# A minibinder on the helical face of an Hpt domain

The surface this binder covers belongs to an Hpt domain-containing protein from Kordiimonas. It is built from helices, with a hydrophobic patch of valine, leucine, methionine and phenylalanine bordered by serines and charged residues.

Target sequence: MGDTYPVFDESVFERMKSDVGDDVALMLLGSLQGEIGKGAVALRQHFIAQDYHMLENQAHALKSAVRSFGAMKLGEACLELEMAGKENRSWSELEQLLNDFESVSDETLSALKQ

Starting binder, 73 residues long: DDDDDEDESRKRRRFRRRLKKLRDRAKKKLEKNGDDKKLKKLLKIIEQALENFDKISIAEISIFINQAEEMLA

Co-folded model of the target and the binder:
């Protein structure tokens, strides 16, 4: 892919702060970090269980959450997992996508702590 | 999907109601512990979220409610 998505688009978060206030936005950002962690654990568990449907649904939900905060690179990793699950792609391919997702998840969490 | 707006409206009503309940719980806890600075700040943040509710997406408010519930538990 020639496109590069930002790990964290701060302009999205700045707009959120303008809309709802700094304190609400900061609380929301902290909550997102928890959701990313829980979502990553769930995705790995669904992969181990070889459950296409649950993996697709978890990836879809996490995609929506991270995109709303400007975590666009992680959003794209979620989309790839969602589509691979929906299309019943091989579990070897799903493992590669999940490994990539976990790497981007760690990168995203580091960026959000700043 | 064409039904996303209707489902979102229903979800928003439920979330607003839950958020109002959280506000009331925070107020009651603060009556017992009037010097609790963390609780005062949480109540203020919940009231701000209610005031700006229409500007907060469903994903954002869902995460907010979960966090506020944990903090008030």
């Amino acid at each position: 892919m020639g496109d590069t998505y930002p790990v964290f688009d701060e302009s999205v978060f700045e707009r959120m702060k303008s809309d709802v206030g700094d304190d609400v936005a900061l609380m929301l950002l902290g909550s997102l970090q928890g959701e990313i962690g829980k979502g990553a654990v769930a995705l790995r568990q669904h992969f181990i269980a070889q459950d296409y449907h649950m993996l697709e649904n978890q990836a879809h939900a996490l995609k929506s959450a991270v995109r709303s905060f400007g975590a666009m690179k992680l959003g794209e990793a979620c989309l790839e997992l969602e589509m691979a699950g929906k299309e019943n792609r091989s579990w070897s391919e799903l493992e590669q996508l999940l490994n990539d997702f976990e790497s981007v998840s760690d990168e995203t969490l580091s960026a959000l702590k700043q | 999907d064409d039904d996303d707006d209707e489902d979102e409206s229903r979800k928003r009503r439920r979330f607003r109601r839950r958020l109002k309940k959280l506000r009331d719980r925070a107020k009651k806890k603060l009556e017992k512990n009037g010097d609790d600075k963390k609780l005062k700040k949480l109540l203020k943040i919940i009231e701000q979220a209610l005031e700006n509710f229409d500007k907060i997406s469903i994903a954002e408010i869902s995460i907010f409610i979960n966090q506020a519930e944990e903090m008030l538990a």

The binder's second helix lies along target Asp19, Val20, Asp23, Val24 and Met27. A loop leads into its third helix, which covers target Leu28, Leu32 and Phe69 and reaches Lys38. Each candidate makes one or more replacements in the running best and is compared with it. All structures and binding effects are computed rather than measured, and may be mistaken.

## The third helix and the hydrophobic patch

The first candidate changes binder Glu60 to Gln. The glutamate, on the third helix, rests against target Met16, Leu28 and Phe69. Our model estimates that this replacement greatly boosts binding, and it enters the running best. Gln60 lies against target Ser68 and Phe69 and hydrogen bonds to the Ser68 backbone. Nearby, binder Ile56 reaches target Leu28, binder Ala59 meets target Ser64, and binder Gln67 gains a hydrogen bond to the backbone of target Ser31. Glutamine probably helps because it avoids burying a charge among hydrophobic groups and, unlike a carboxylate, can donate a hydrogen bond.

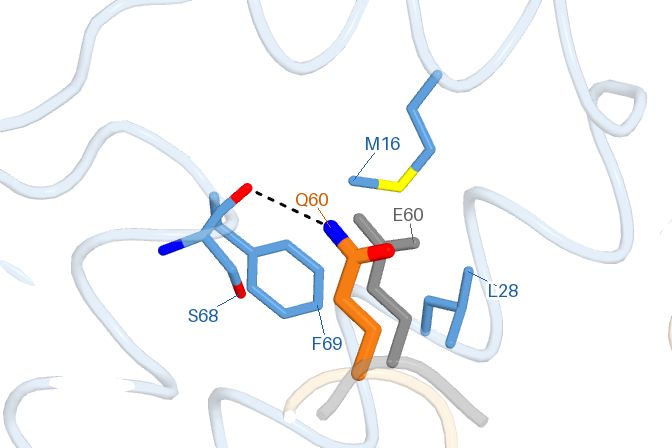
Binder Glu60 (gray) to Gln (orange), with target Met16, Leu28, Ser68 and Phe69 in blue. Only one of the repeated predictions is pictured each time, with dashes for its possible hydrogen bonds; only those that persist from model to model count as bonds in the text.

One turn along, binder Phe64 to Leu replaces a ring that covers target Met27 and Leu28. Predicted binding is much lower, so Phe64 stays. Leucine touches the same residues, but binder Ala49 loses target Val24 and binder Ile56 loses target Leu28. The smaller side chain may let the helices settle differently, loosening the surrounding interface.

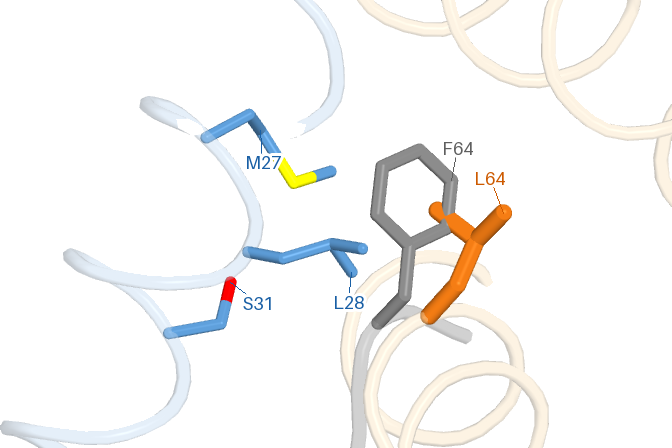
Binder Phe64 to Leu, beside target Met27, Leu28 and Ser31.

## Around the second helix and loop

Binder Ala49 to Arg alters a second-helix residue that sits against target Val24. This variant is expected to leave the binder far less able to bind, and is dropped. The model cannot place it reliably on the target, so its contacts are unknown. A long, charged side chain plausibly has no room here.

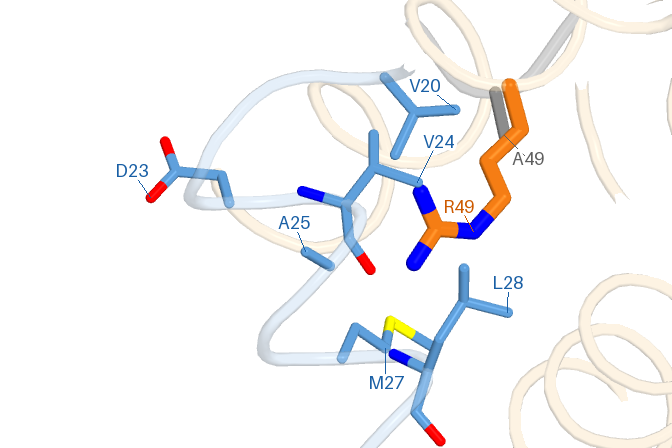
Binder Ala49 to Arg, overlaid on the earlier design's pose near target Val20, Val24 and Leu28.

Further along, binder Asn52 to Val changes a neighbour of target Val20. As far as predicted binding goes, the replacement is neutral, and the running best keeps asparagine. Valine makes the same contact, suggesting that added hydrophobicity alone buys little here.

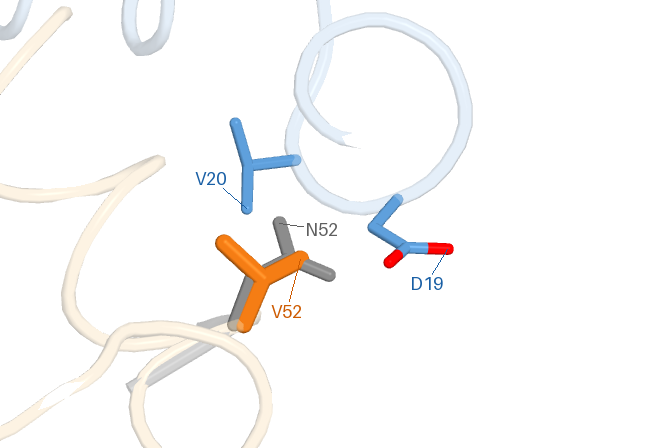
Binder Asn52 to Val, beside target Asp19 and Val20.

The next candidate combines binder Gln48 to Met, Ile56 to Val, Ala59 to Arg and Ile63 to Ala. On the second helix, Gln48 grazes target Asp23 and Val24, while Ile56 in the loop touches target Val20 and Leu28. On the third helix, Ala59 meets target Ser64, and Ile63 nestles among target Ser31, Leu32, Glu35 and Phe69. Our model estimates that the combination sharply diminishes binding, and none of it is kept.

Binder Met48 contacts target Val24 and binder Arg59 retains target Ser64. However, binder Val56 no longer reaches target Leu28, binder Ala63 loses target Leu32 and Phe69, and other second-helix contacts disappear. Lost hydrophobic packing is a likely cause, though no single replacement can be blamed.

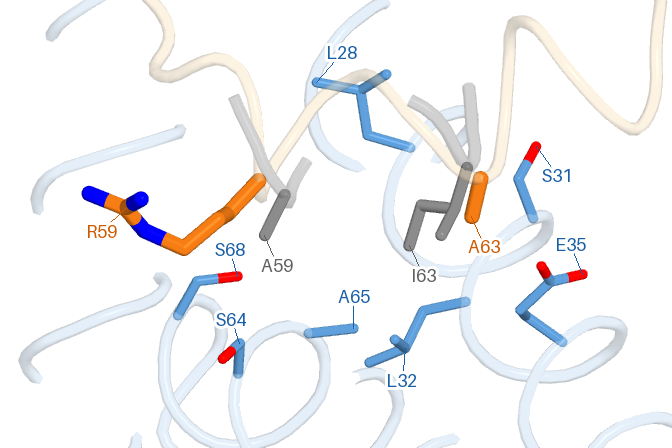
Binder Ile63 to Ala and Ala59 to Arg, with target Ser31, Leu32, Glu35 and Ser64.

Binder Lys44 to Arg changes a second-helix residue with no consistent target contact. Computed binding is steady, and lysine stays. Arginine only brushes target Asp23, apparently too lightly for their opposite charges to matter.

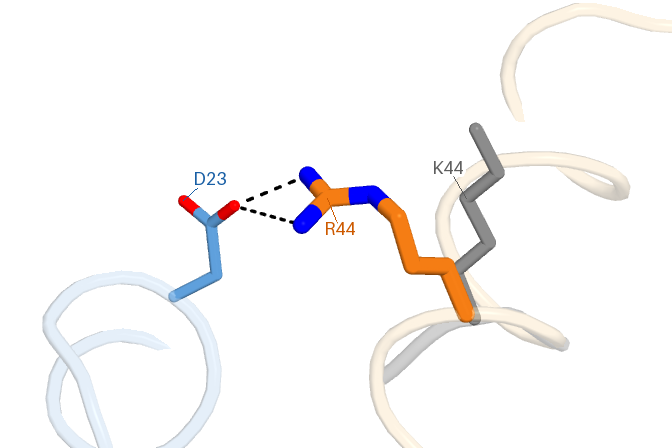
Binder Lys44 to Arg, near target Asp23.

## Side chains facing the hydrophobic patch

Binder Phe64 to Met puts a flexible chain where the ring meets target Met27 and Leu28. The variant is predicted to be less able to bind, and is set aside. Methionine keeps both contacts, but binder Ala49 parts from target Val24. A flexible chain may support the neighbouring packing less well than a rigid ring.

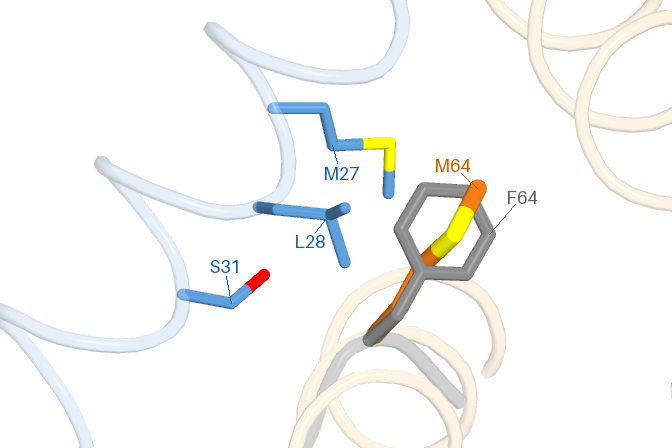
Binder Phe64 to Met, with target Met27, Leu28 and Ser31.

Binder Ile63 to Arg replaces the side chain lying among target Ser31, Leu32, Glu35 and Phe69. For modelled binding, this is strongly detrimental, and isoleucine remains. Arginine forms a salt bridge with target Glu35 but gives up isoleucine's other contacts, and binder Gln60 loses its hydrogen bond to the backbone of target Ser68. The new charge pair seemingly cannot repay these losses.

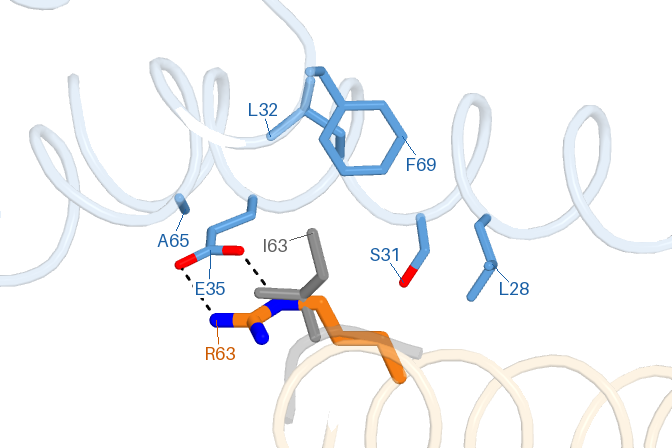
Binder Ile63 to Arg, among target Ser31, Leu32, Glu35 and Phe69.

Binder Phe64 to Ile exchanges the ring over target Met27 and Leu28 for a branched side chain. Our model estimates that this diminishes binding, so the running best stands. Ile64 holds only target Leu28, while binder Leu42 loses target Met27 and binder Ile45 loses target Asp23 and Val24. Contacts appear elsewhere, but the second helix seems less well seated.

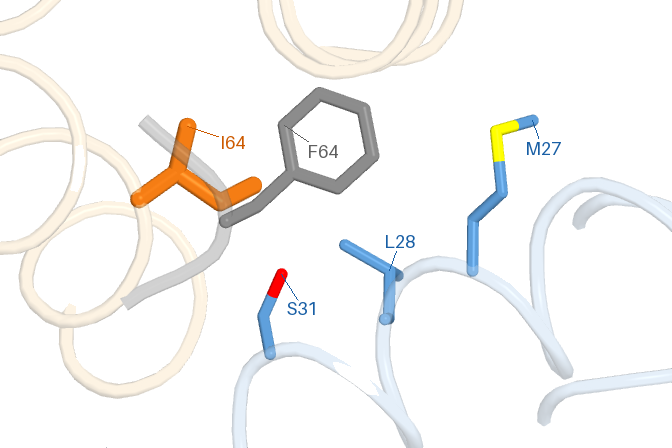
Binder Phe64 to Ile, with target Met27, Leu28 and Ser31.

Binder Phe64 to Asn offers the same partners, target Met27 and Leu28, a small polar amide. Predicted binding is far lower, and the candidate is discarded. No dependable bound arrangement emerges. Asparagine presumably supplies neither the bulk nor the nonpolar surface of the ring.

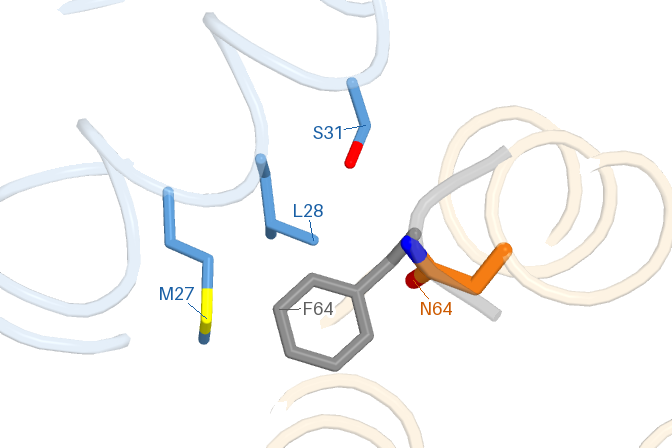
Binder Phe64 to Asn, with target Met27, Leu28 and Ser31.

Binder Ala49 to Trp substitutes an aromatic side chain for the methyl group against target Val24. This variant is expected to be much less able to bind, so alanine stays. Its placement is too uncertain to read contacts from. Since charged arginine and aromatic tryptophan both fare badly, size is the likeliest shared problem.

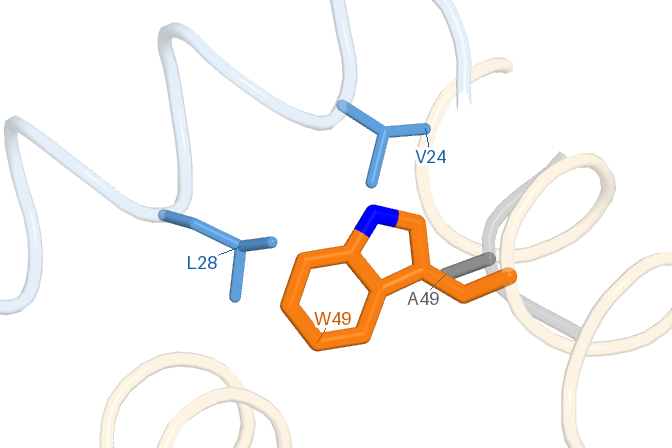
Binder Ala49 to Trp, overlaid on the earlier design's pose beside target Val24 and Leu28.

## From the loop along the third helix

Another candidate combines binder Asn52 to Val, Ser57 to Lys, Ile63 to Leu and Gln67 to His. Asn52 touches target Val20, and Ser57 in the loop skims target Ser68. Binder Ile63 contacts target Ser31, Leu32, Glu35 and Phe69, while binder Gln67 lies on target Met27 and Ser31, hydrogen bonding to that serine's side chain and backbone. As far as predicted binding goes, the set is beneficial, and all four replacements join the running best.

Binder Val52 and Lys57 keep their predecessors' contacts, and Leu63 retains target Leu32 and Glu35. Binder His67 adds contact with target Gly30 and keeps the side-chain hydrogen bond to target Ser31, while binder Ile56 loses target Val20. Val52 is neutral alone, which hints that the other replacements matter, but the contacts do not reveal which.

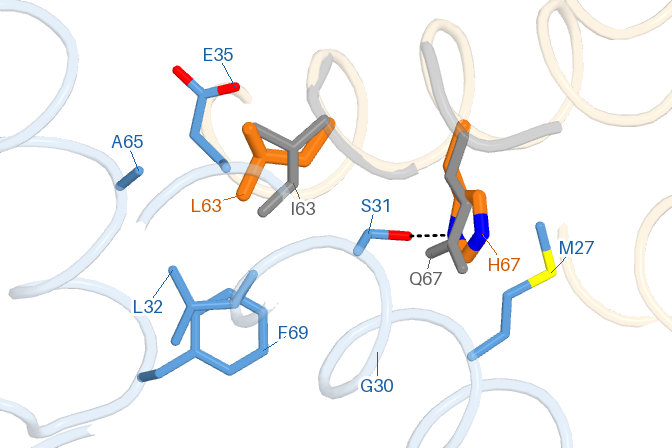
Binder Ile63 to Leu and Gln67 to His, with target Met27, Gly30, Ser31, Leu32 and Glu35.

Near the end of the third helix, binder Met71 to Ile changes a residue that just grazes target Met27. Our model estimates that binding is essentially unchanged, and methionine is retained. Isoleucine's contact is equally faint, so this position is probably peripheral.

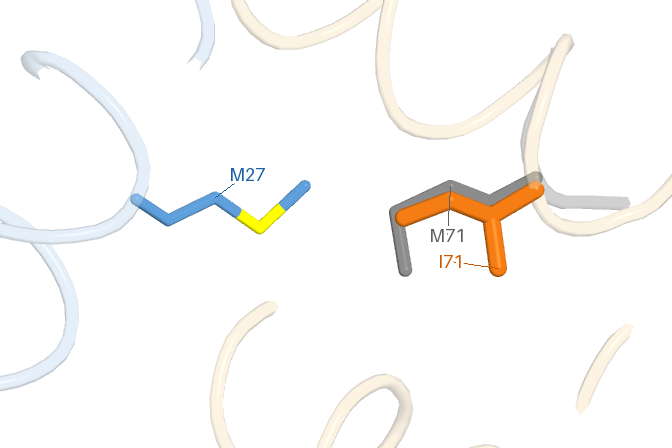
Binder Met71 to Ile, near target Met27.

Binder Gln60 to His replaces the amide that touches target Ser68 and Phe69 and bonds to the Ser68 backbone. Computed binding is lower, so glutamine stays. Histidine preserves those interactions, adds a hydrogen bond to the serine's side chain and reaches target Leu28, which binder Ile56 now loses. The ring may crowd the loop, though the contacts give no clear explanation.

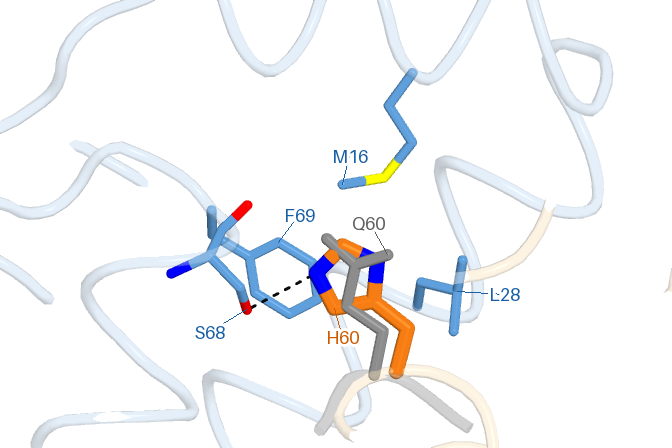
Binder Gln60 to His, with target Met16, Leu28, Ser68 and Phe69.

Next door, binder Ala59 to Val enlarges a residue that now only brushes target Ser64, Ala65 and Ser68. The variant is predicted to leave the binder better able to bind, and becomes the running best. Valine settles against target Ser64 and Ala65, and binder Gln60 gains a hydrogen bond to the side chain of target Ser68. The extra methyl groups probably fill a shallow gap and may steady the adjacent glutamine.

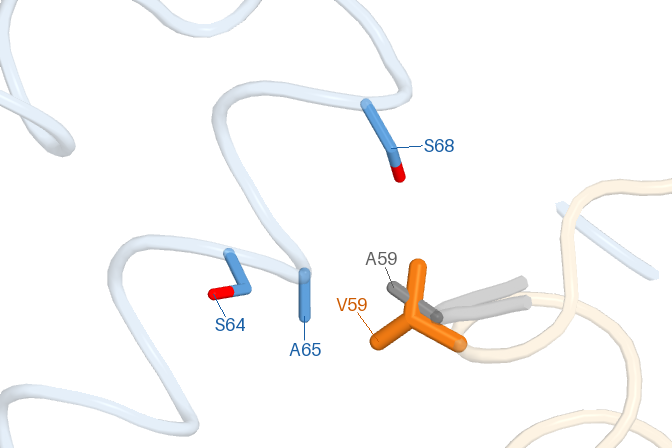
Binder Ala59 to Val, with target Ser64, Ala65 and Ser68.

## The first helix and the interface centre

Binder Ser9 to Arg alters the first helix at a site with no lasting target contact. For predicted binding, this is neutral, and it is not adopted. Arginine finds no stable partner either, presumably because the target is too distant.

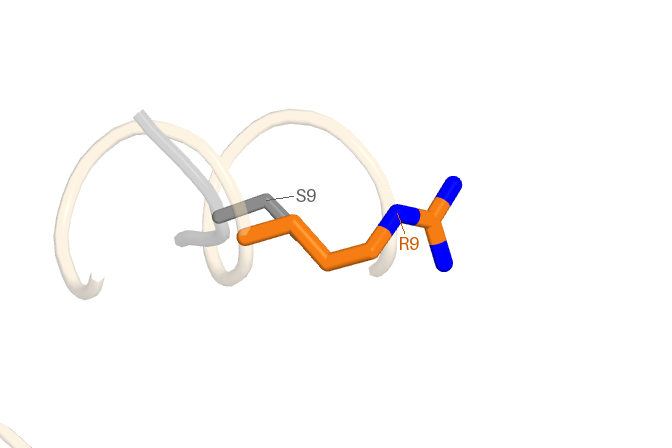
Binder Ser9 to Arg, with no target residue close enough to draw.

Binder Phe64 to Leu returns with new neighbours on the third helix, where the ring still covers target Met27 and Leu28. Our model estimates that it diminishes binding, and Phe64 is kept. Leucine now touches only target Leu28, while binder Leu42 loses target Met27 and binder Ile56 loses target Leu28. Again the ring appears to support packing beyond its own.

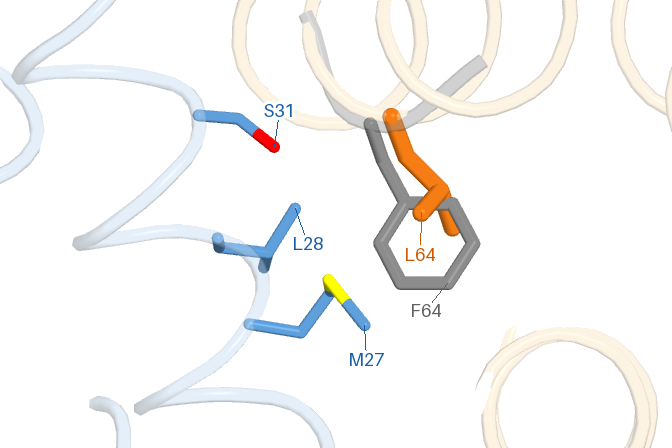
Binder Phe64 to Leu, alongside target Met27, Leu28 and Ser31.

Binder Asp3 to Glu lengthens a first-helix side chain that has no regular partner on the target. Modelled binding holds steady, and aspartate remains. Glutamate likewise makes no persistent contact and carries the same charge, which probably explains the result.

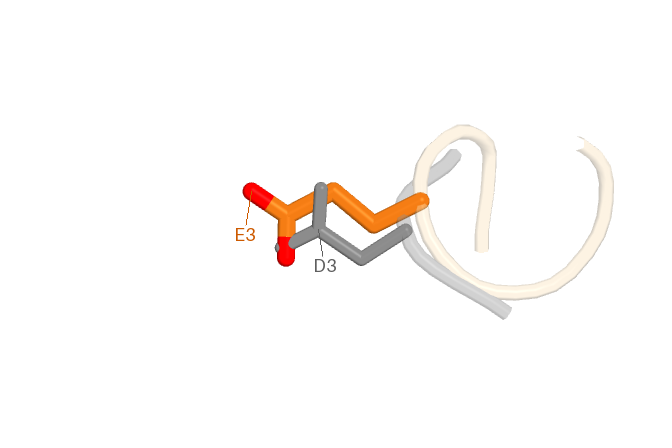
Binder Asp3 to Glu, with no target residue near enough to show.

Binder Phe64 to Ile is also revisited in this setting, replacing the ring on target Met27 and Leu28. The variant is expected to be less able to bind, and is not kept. Isoleucine reaches both residues this time, yet binder Leu42 loses target Met27, and binder Ile45 and Ala49 lose target Val24. The cost again seems to fall on the second helix.

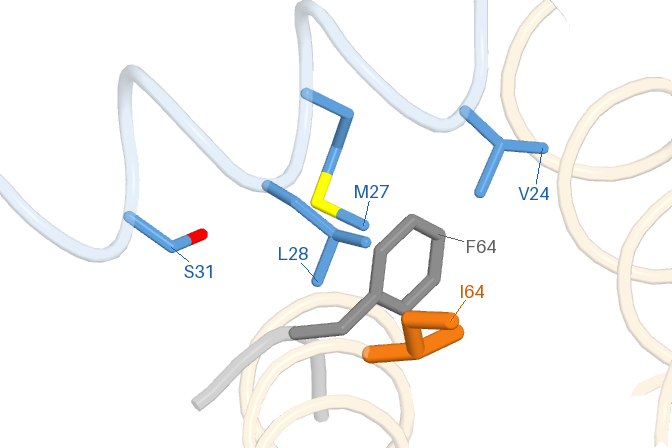
Binder Phe64 to Ile, with target Val24, Met27, Leu28 and Ser31.

## The interface as a whole

The best design overall carries Asn52 to Val, Ser57 to Lys, Ala59 to Val, Glu60 to Gln, Ile63 to Leu and Gln67 to His. It is predicted to bind far better than the starting binder, and its interface is modelled with confidence.

Final sequence: DDDDDEDESRKRRRFRRRLKKLRDRAKKKLEKNGDDKKLKKLLKIIEQALEVFDKIKIVQISLFINHAEEMLA

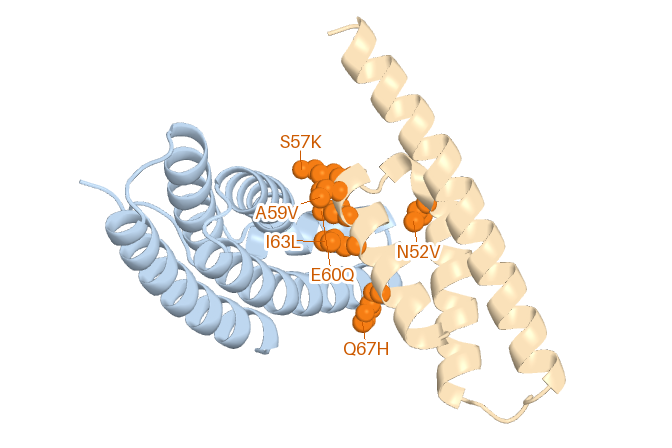
The whole final complex, with the target pale blue, the binder pale orange and side chains that differ from the start as orange spheres.

The predictions favor a binder whose third helix fits closely over the target's hydrophobic patch. Binder position 64 does best with phenylalanine against target Met27 and Leu28. Position 60 favors neutral glutamine, hydrogen bonded to target Ser68, over glutamate or histidine. At position 59, valine suits target Ser64 and Ala65 better than alanine does, and position 63 appears to need a hydrophobic side chain such as leucine or isoleucine that reaches target Leu32.

Along the second helix, the favored design keeps binder Ala49 small against target Val24, with binder Leu42 and Ile45 on target Met27. At the edges, binder His67 meets target Met27 and Ser31, and binder Glu70 forms a salt bridge with target Lys38, though their separate contributions are untested.

The predictions argue against bulk at binder position 49, charge at 60 or 63, and smaller or non-aromatic substitutes for Phe64. A new hydrogen bond or salt bridge is no guarantee of better predicted binding, especially when it comes at the expense of hydrophobic packing.